The starting design is a 63-residue minibinder against an Fe2OG dioxygenase domain-containing protein from Gimesia.

Target sequence: MRRIIQLRNFLSKAECTALIERLESEGFREQFSGDRDRVVRARCVYEDRELAQSYWERIQSHVPDLSDTYTDGFSPYPHLHAPLKNFQSCGLNEVLRCYKYLPGEQFRRHEDFAFEWSETRRTFYTVLFYLNDAFTGGETTFDHTMVTPETGLAVIFPHELYHCGNRVETGVKYALRSDVIFEVPPQRLNAG

Starting binder: MSSRERTVRLRLTEAGLRAFAARHGIELPDDVENITVRAERDGATFDIFINDDDDFFVEFTVR

Folding the sequences together gives this model.
């Protein structure tokens, strides 16, 4: 079974407060999915290379190798030519996405899309940061595990794990997403 | 059941989309700004679309 890693107090309350204030000043835009109809919530998307690098330096020792996650020859991405063992984690996605949920809002059961710049540089894991917990509901629920929001909690999980953002009942939920980037170094390139 | 289809879900840059389409023999319009394409290639169906943040989404099933 693939692991859902929880890192309590990854961000301080001060860091979370400052980030929420910044994101509110950037502004949130309503997001909807056309024929999928899975989500209605607000989103703020911004690129921050320094923040992503800072978070990577703090989180990288907790990131599993792909061979520890995918043990039985399973590949969630069979179109890739390089073996999964040739990929090495190298950073966090510098495009950060913050999701703001008002009461009544949710994100129905889904898998996450992987970011793929090329077949040898792409993401495999979602990293979700809870920026607050002054709300009810809003759990991130997987098939076998429920993650209860805590201010500053970081959660690492493979993109293909089905999960949902449970309905927020009261308050406002802020969750920030990045992704773990993996890359095949030039010396490991293989023909499939 | 000993084997299962996998639905792959990707977000790509425009350059990434053009490289992906070339690799899979998928014809794209010259203007991809409001793309919605369903293509069939080698027994697979590819759904290509864009969201409001100019990310290109590709969804396809691999046997």
């Amino acid at each position: 079974m693939r692991r859902i890693i929880q890192l309590r107090n990854f961000l301080s309350k001060a860091e979370c407060t400052a980030l929420i204030e910044r994101l509110e000043s950037e502004g949130f835009r309503e997001q909807f999915s056309g024929d999928r109809d899975r989500v209605v919530r607000a989103r703020c998307v911004y690129e921050d290379r320094e923040l992503a690098q800072s978070y990577w330096e703090r989180i990288q020792s907790h990131v599993p190798d792909l061979s520890d996650t995918y043990t039985d020859g399973f590949s969630p991405y069979p179109h890739l030519h390089a073996p999964l063992k040739n990929f090495q984690s190298c950073g966090l996605n510098e495009v950060l996405r913050c999701y703001k949920y008002l009461p009544g809002e949710q994100f129905r059961r889904h898998e996450d899309f992987a970011f793929e710049w090329s077949e040898t540089r792409r993401t495999f894991y979602t990293v979700l940061f809870y920026l607050n917990d002054a709300f009810t509901g809003g759990e991130t629920t997987f098939d076998h595990t429920m993650v209860t929001p805590e201010t500053g909690l970081a959660v690492i999980f493979p993109h293909e794990l089905y999960h949902c953002g449970n309905r927020v009942e009261t308050g406002v939920k802020y969750a920030l997403r990045s992704d773990v980037i993996f890359e095949v170094p030039p010396q490991r390139l293989n023909a499939g | 059941m000993s084997s299962r289809e996998r639905t792959v879900r990707l977000r790509l840059t425009e350059a990434g989309l053009r490289a992906f389409a070339a690799r899979h023999g998928i014809e794209l319009p010259d203007d991809v700004e409001n793309i919605t394409v369903r293509a069939e290639r080698d027994g697979a169906t590819f759904d290509i679309f864009i969201n409001d943040d100019d990310d290109f989404f590709v969804e396809f099933t691999v046997r």

The binder lays its first strand along a target loop, with backbone hydrogen bonds running from its Arg9 and Arg11 to target Ala114 and Glu116. Binder Val8, Leu10, Phe60 and Val62 cover a second target loop, from Tyr77 to His79, while binder Phe57 rests on target Phe113. Salt bridges link binder Arg6, Arg9 and Arg23 to target glutamates, and binder Asp53 and Asp55 to target arginines. All structures and effects on binding described here are computed, not measured.

## Mutant 1: F49H and E59A

Q: Binder Phe49 grazes target Phe113, and binder Glu59 has no lasting target contact. Do F49H and E59A improve complementarity at the interface?

A: No, predicted binding worsens greatly, and the mutant cannot be placed reliably on the target. A polar histidine may disturb packing near target Phe113, but the effects of the two substitutions cannot be separated.

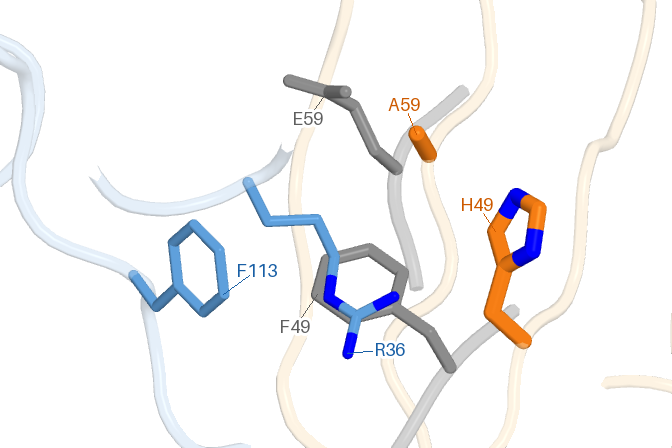
F49H and E59A near target Arg36 and Phe113, with old side chains gray, new ones orange and target residues blue. Here and below, any dashes link polar atoms that lie close in one sampled model; the discussion ignores those that don't recur across predictions.

## Mutant 2: D54G

Q: Asp54 lies in a binder loop, with no consistent partner on the target. Is D54G expected to enhance or reduce affinity?

A: It is expected to do neither. Glycine also finds no partner, and the starting design remains the running best.

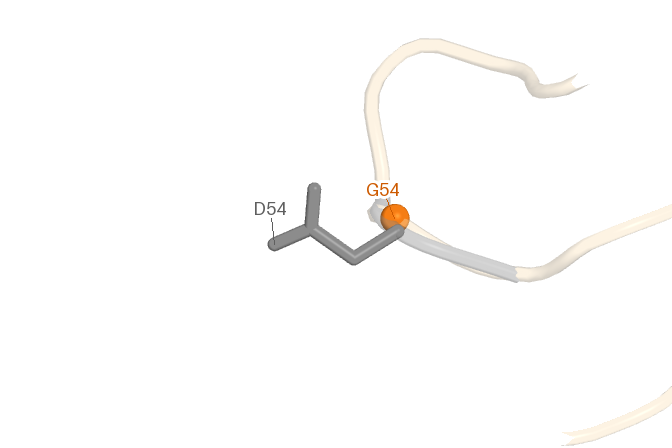
D54G, with no target residue close enough to draw.

## Mutant 3: L10R

Q: Leu10, on the binder's first strand, lies against target His79 and Glu116. How should L10R rank against the running best?

A: Far below it in predicted binding. No dependable bound arrangement emerges. Although target Glu116 offers an opposite charge, the site probably needs leucine's compact, nonpolar shape.

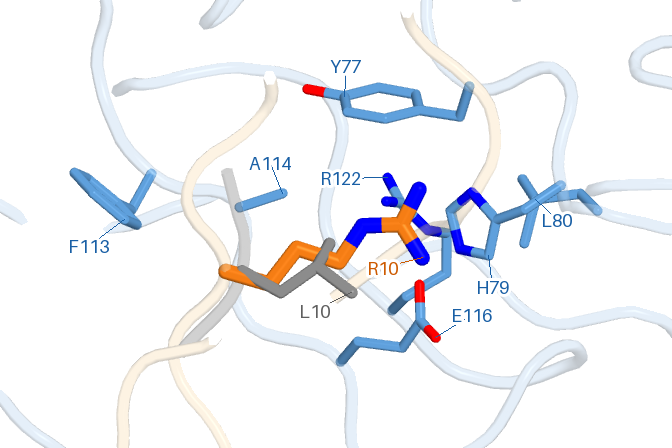
L10R overlaid on the earlier pose, near target Tyr77, His79, Glu116 and Arg122.

## Mutant 4: L10K

Q: If L10K replaced that same leucine beside target His79 and Glu116, would the complex be more or less stable?

A: Much less stable, by prediction, and its geometry is uncertain. Lysine is slimmer than arginine but fares similarly, suggesting that burying a charge here is costly.

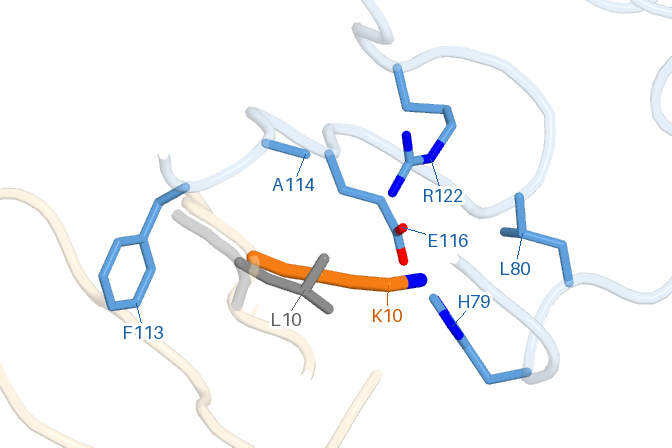
L10K overlaid on the earlier pose, near target His79, Glu116 and Arg122.

## Mutant 5: R23P

Q: Arg23, in the binder's first helix, forms a salt bridge with target Glu119. If the running best acquired R23P, which way would binding move?

A: Sharply downward, the prediction says, with no trustworthy placement. Proline cannot make the salt bridge and lacks the backbone hydrogen a helix uses, so both contact and fold may suffer.

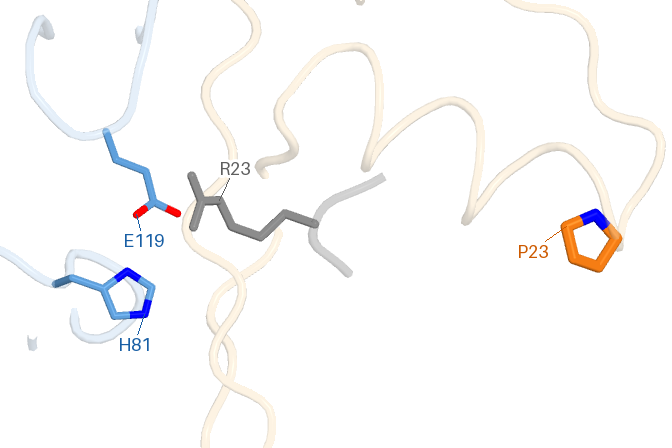
R23P overlaid on the earlier pose, near target His81 and Glu119.

## Mutant 6: R6W and E59Y

Q: Arg6, on the binder's first strand, touches target Pro76 and pairs with target Glu111, while binder Glu59 has no regular contact. In what direction, if any, would R6W with E59Y move binding?

A: Far downward in the model, leaving the new contacts unresolved. Losing the salt bridge to a bulky, neutral ring is a plausible cause, though E59Y may contribute.

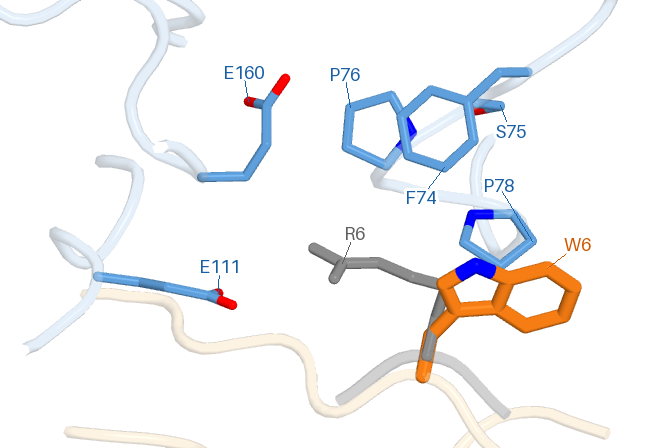
R6W overlaid on the earlier pose, near target Pro76, Pro78 and Glu111.

## Mutant 7: L12A

Q: Leu12, on the binder's first strand, leans on target Glu116. Does L12A improve the fit?

A: No, computed binding is much worse, and the binder's position becomes doubtful. Alanine is probably too small to supply the packing this end of the strand needs.

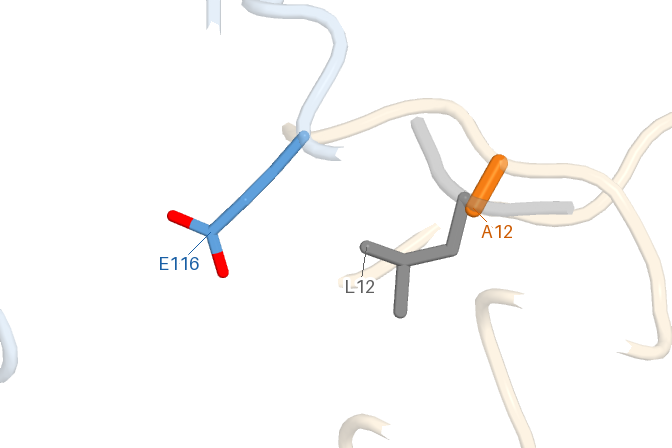
L12A beside target Glu116.

## Mutant 8: E59Y

Q: Glu59, on the binder's fourth strand, has no persistent hold on the target. Is E59Y alone expected to enhance or reduce affinity?

A: It is expected to reduce it, though less than when paired with R6W, which suggests that tryptophan adds harm of its own. The pose is unreliable, and the contacts do not explain the loss.

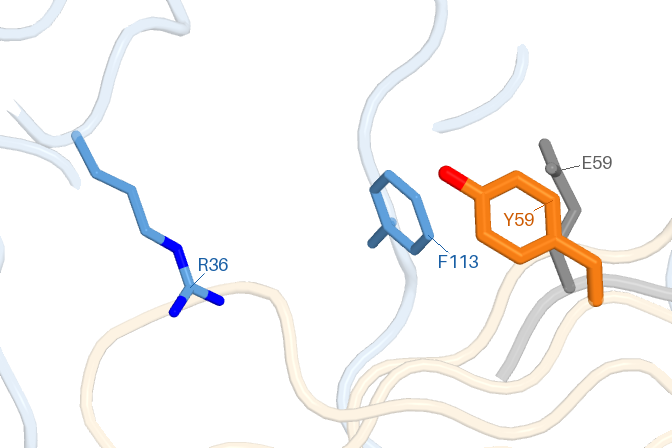
E59Y near target Arg36 and Phe113.

## Mutant 9: R11A

Q: Binder Arg11 bonds through its backbone to target Ala114 and Glu116, touches target Phe115, and lies near target Arg43 and Arg97. How should R11A rank against the running best?

A: Above it in predicted binding, so this mutant becomes the running best. Alanine keeps the backbone hydrogen bonds and the contact with target Phe115. The gain likely comes from removing a positive charge that the target's arginines repel.

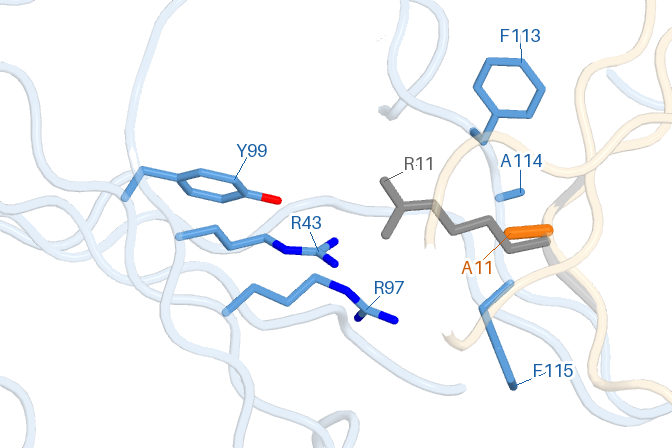
R11A near target Arg43, Arg97, Ala114 and Phe115.

## Mutant 10: R6K and R23K

Q: Binder Arg6 now meets target Pro76, Pro78 and Glu111, hydrogen bonding to the Pro76 backbone. Binder Arg23 bonds to target His81 and Glu119. With R6K and R23K, would the complex be more or less stable?

A: Far less stable, as modelled, with no clear docking position. Lysine keeps the charge, so arginine's reach or branched hydrogen bonding may matter at one or both sites.

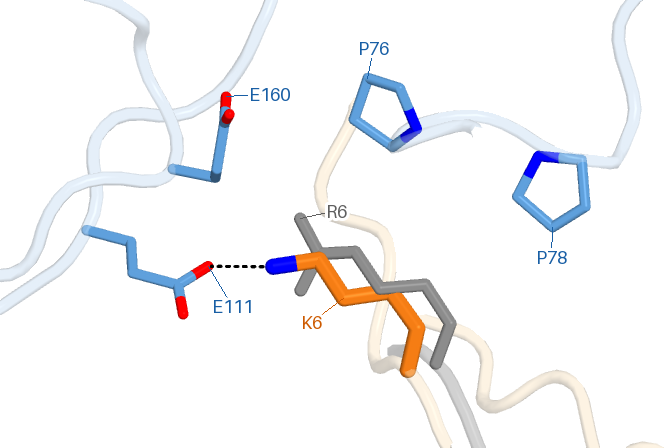
R6K near target Pro76, Pro78 and Glu111.

## Mutant 11: L10D

Q: Binder Leu10 still sits against target His79 and Glu116. If the running best acquired L10D, which way would binding move?

A: Steeply downward, by prediction, and the binder cannot be positioned with confidence. Both positive and negative replacements fare badly, pointing to a need for nonpolar packing.

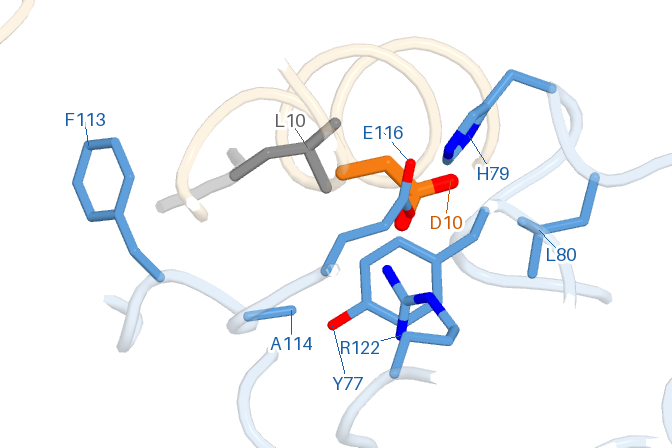
L10D overlaid on the earlier pose, near target Tyr77, His79 and Glu116.

## Mutant 12: I50R

Q: Ile50 occupies a binder loop and makes no sustained target contact. In what direction, if any, would I50R move binding?

A: Upward in the prediction, so I50R joins R11A in the running best. Arginine makes no sustained contact either, and the interface offers no direct explanation.

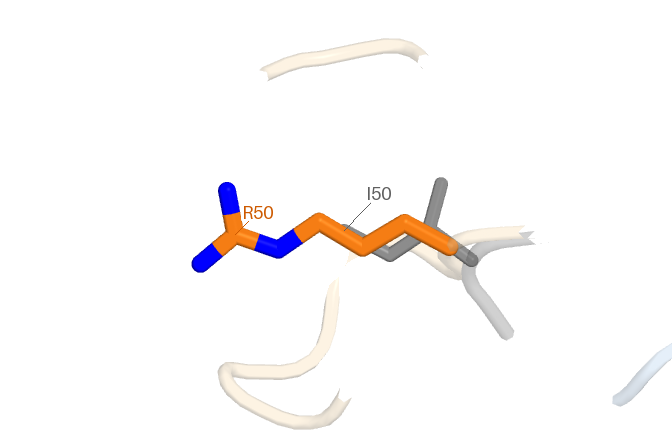
I50R, with no target residue near enough to show.

## Mutant 13: D54G

Q: Binder Asp54 still lacks a regular target partner. Does D54G improve complementarity in this new background?

A: No, predicted binding is essentially unchanged. Glycine adds no contact, and the substitution is not kept.

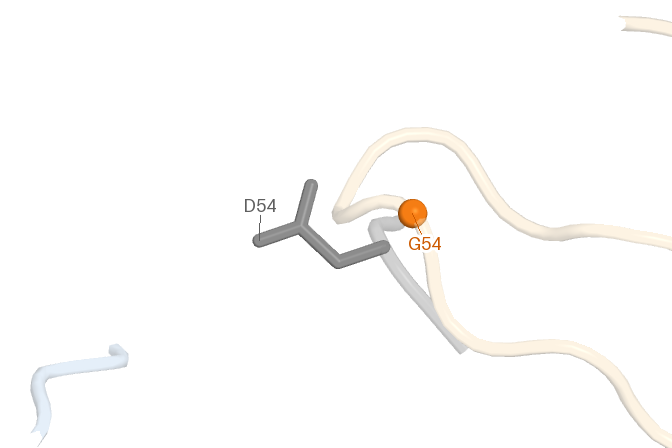
D54G, with no target residue within drawing range.

## Mutant 14: E5P

Q: Glu5, in the loop before the binder's first strand, does not engage the target consistently. Is E5P expected to enhance or reduce affinity?

A: Neither effect is expected, and the running best stands. Proline also stays unengaged, and a loop probably accommodates its rigid backbone more easily than a helix does.

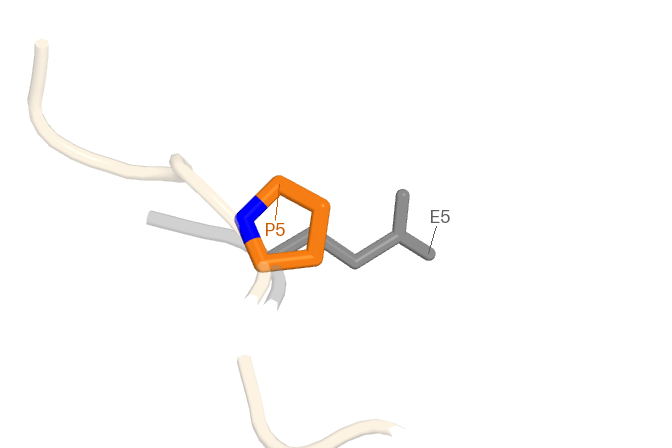
E5P, with no target residue close enough to appear.

## Mutant 15: L12F and F60M

Q: Binder Leu12 touches target Glu116, and Phe60, on the binder's fourth strand, touches target His79. How should L12F with F60M rank against the running best?

A: Above it in computed binding, and both substitutions are carried forward. Each new side chain keeps its predecessor's partner. Elsewhere, binder Val8, Leu10 and Asp55 gain contact with target Pro78, Tyr77 and Phe115, respectively, while binder Leu10 leaves target Glu116 and binder Val62 leaves target Pro78. A larger ring and a flexible methionine may let the sheet settle better, but neither can be credited alone.

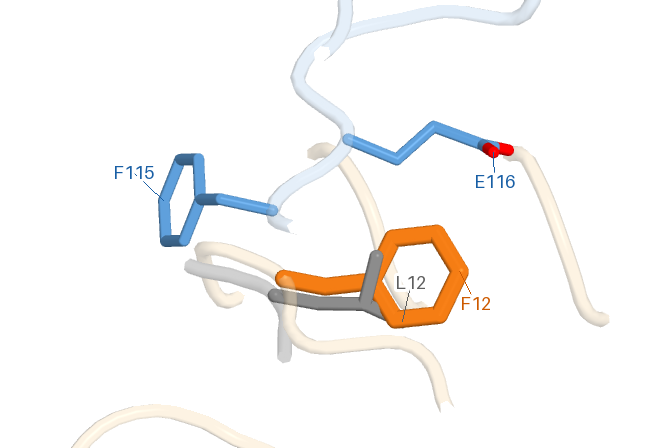
L12F beside target Phe115 and Glu116.

## Mutant 16: R6K

Q: Binder Arg6 now rests on target Pro76 and hydrogen bonds to its backbone. With R6K alone, would the complex be more or less stable?

A: About equally stable in the model, so arginine stays. Lysine only brushes target Pro76, suggesting the hydrogen bond is dispensable here. That casts suspicion on R23K in mutant 10, although binder Arg6 also has a salt bridge to target Glu111 in that background.

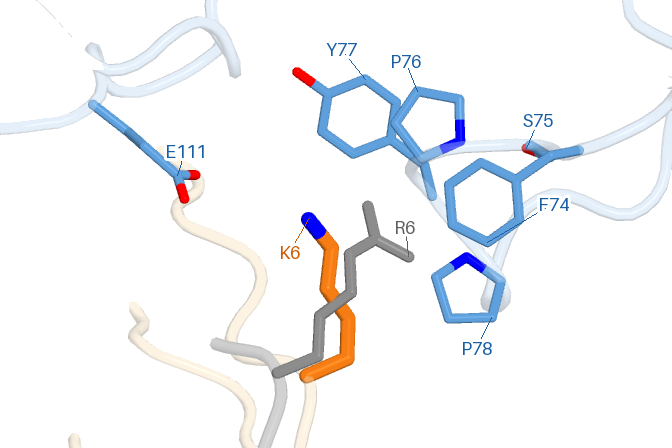
R6K near target Pro76, Tyr77, Pro78 and Glu111.

## Mutant 17: D54G

Q: Binder Asp54 now forms a salt bridge with target Arg43. If the running best acquired D54G, which way would binding move?

A: Probably nowhere: predicted binding stays flat, and aspartate is retained. The bridge disappears, as does the contact between binder Asp55 and target Phe115, so both appear to contribute little.

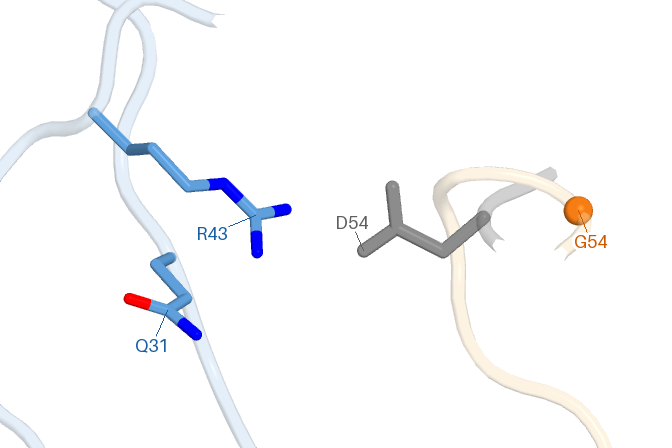
D54G near target Gln31 and Arg43.

## Mutant 18: D54E

Q: D54E lengthens the binder side chain that pairs with target Arg43. In what direction, if any, would it move binding?

A: Modelled binding stays put, and the running best is unchanged. Glutamate keeps the charge but loses the bridge, again suggesting that this pairing is optional.

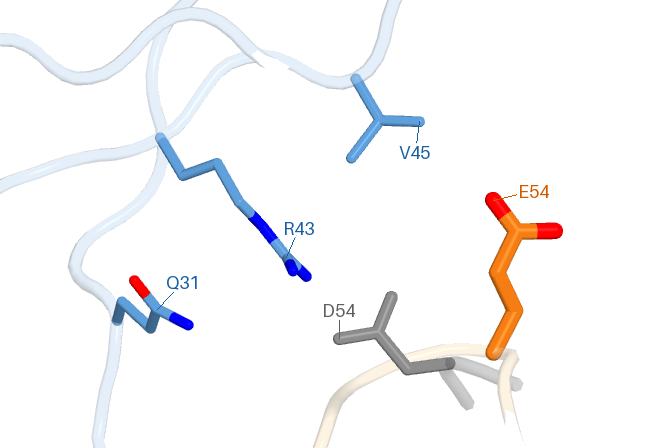
D54E near target Gln31, Arg43 and Val45.

## The final design and the target's preferences

The overall best carries R11A, L12F, I50R and F60M. It is predicted to bind far better than the start, with a confidently modelled interface.

Final binder: MSSRERTVRLAFTEAGLRAFAARHGIELPDDVENITVRAERDGATFDIFRNDDDDFFVEMTVR

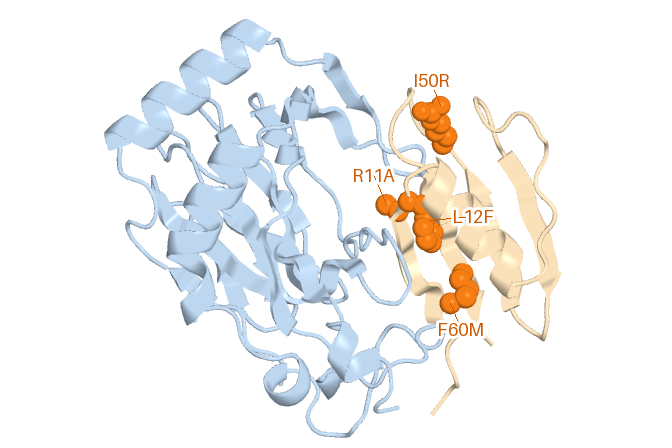
The whole final complex, with the target pale blue, the binder pale orange and side chains that differ from the start as orange spheres.

The predictions favor a binder strand whose positions 9 and 11 pair with the backbone of target Ala114 and Glu116. Position 11 does better with small, neutral alanine than with arginine, probably because target Arg43 and Arg97 lie close by. Position 10 favors nonpolar leucine against target Tyr77 and His79, and position 12 a large hydrophobic side chain, with binder Phe12 and Met60 favored as a pair.

Around this strand, the best model gathers binder Phe49, Phe57 and Glu59 on target Phe113. It pairs binder Arg9 with target Glu111, binder Arg23 with target Glu116 and Glu119, and binder Asp55 with target Arg97. Arginine is favored at binder position 50 for unclear reasons, while positions 5 and 54 tolerate the substitutions tried, and position 6 accepts lysine in the final background.

In the binder, the predictions argue against charge at 10, arginine at 11, alanine at 12, proline at 23 and tyrosine at 59. Tryptophan at 6, lysine at 23, histidine at 49 and alanine at 59 also warrant caution, though each appears only in a double mutant.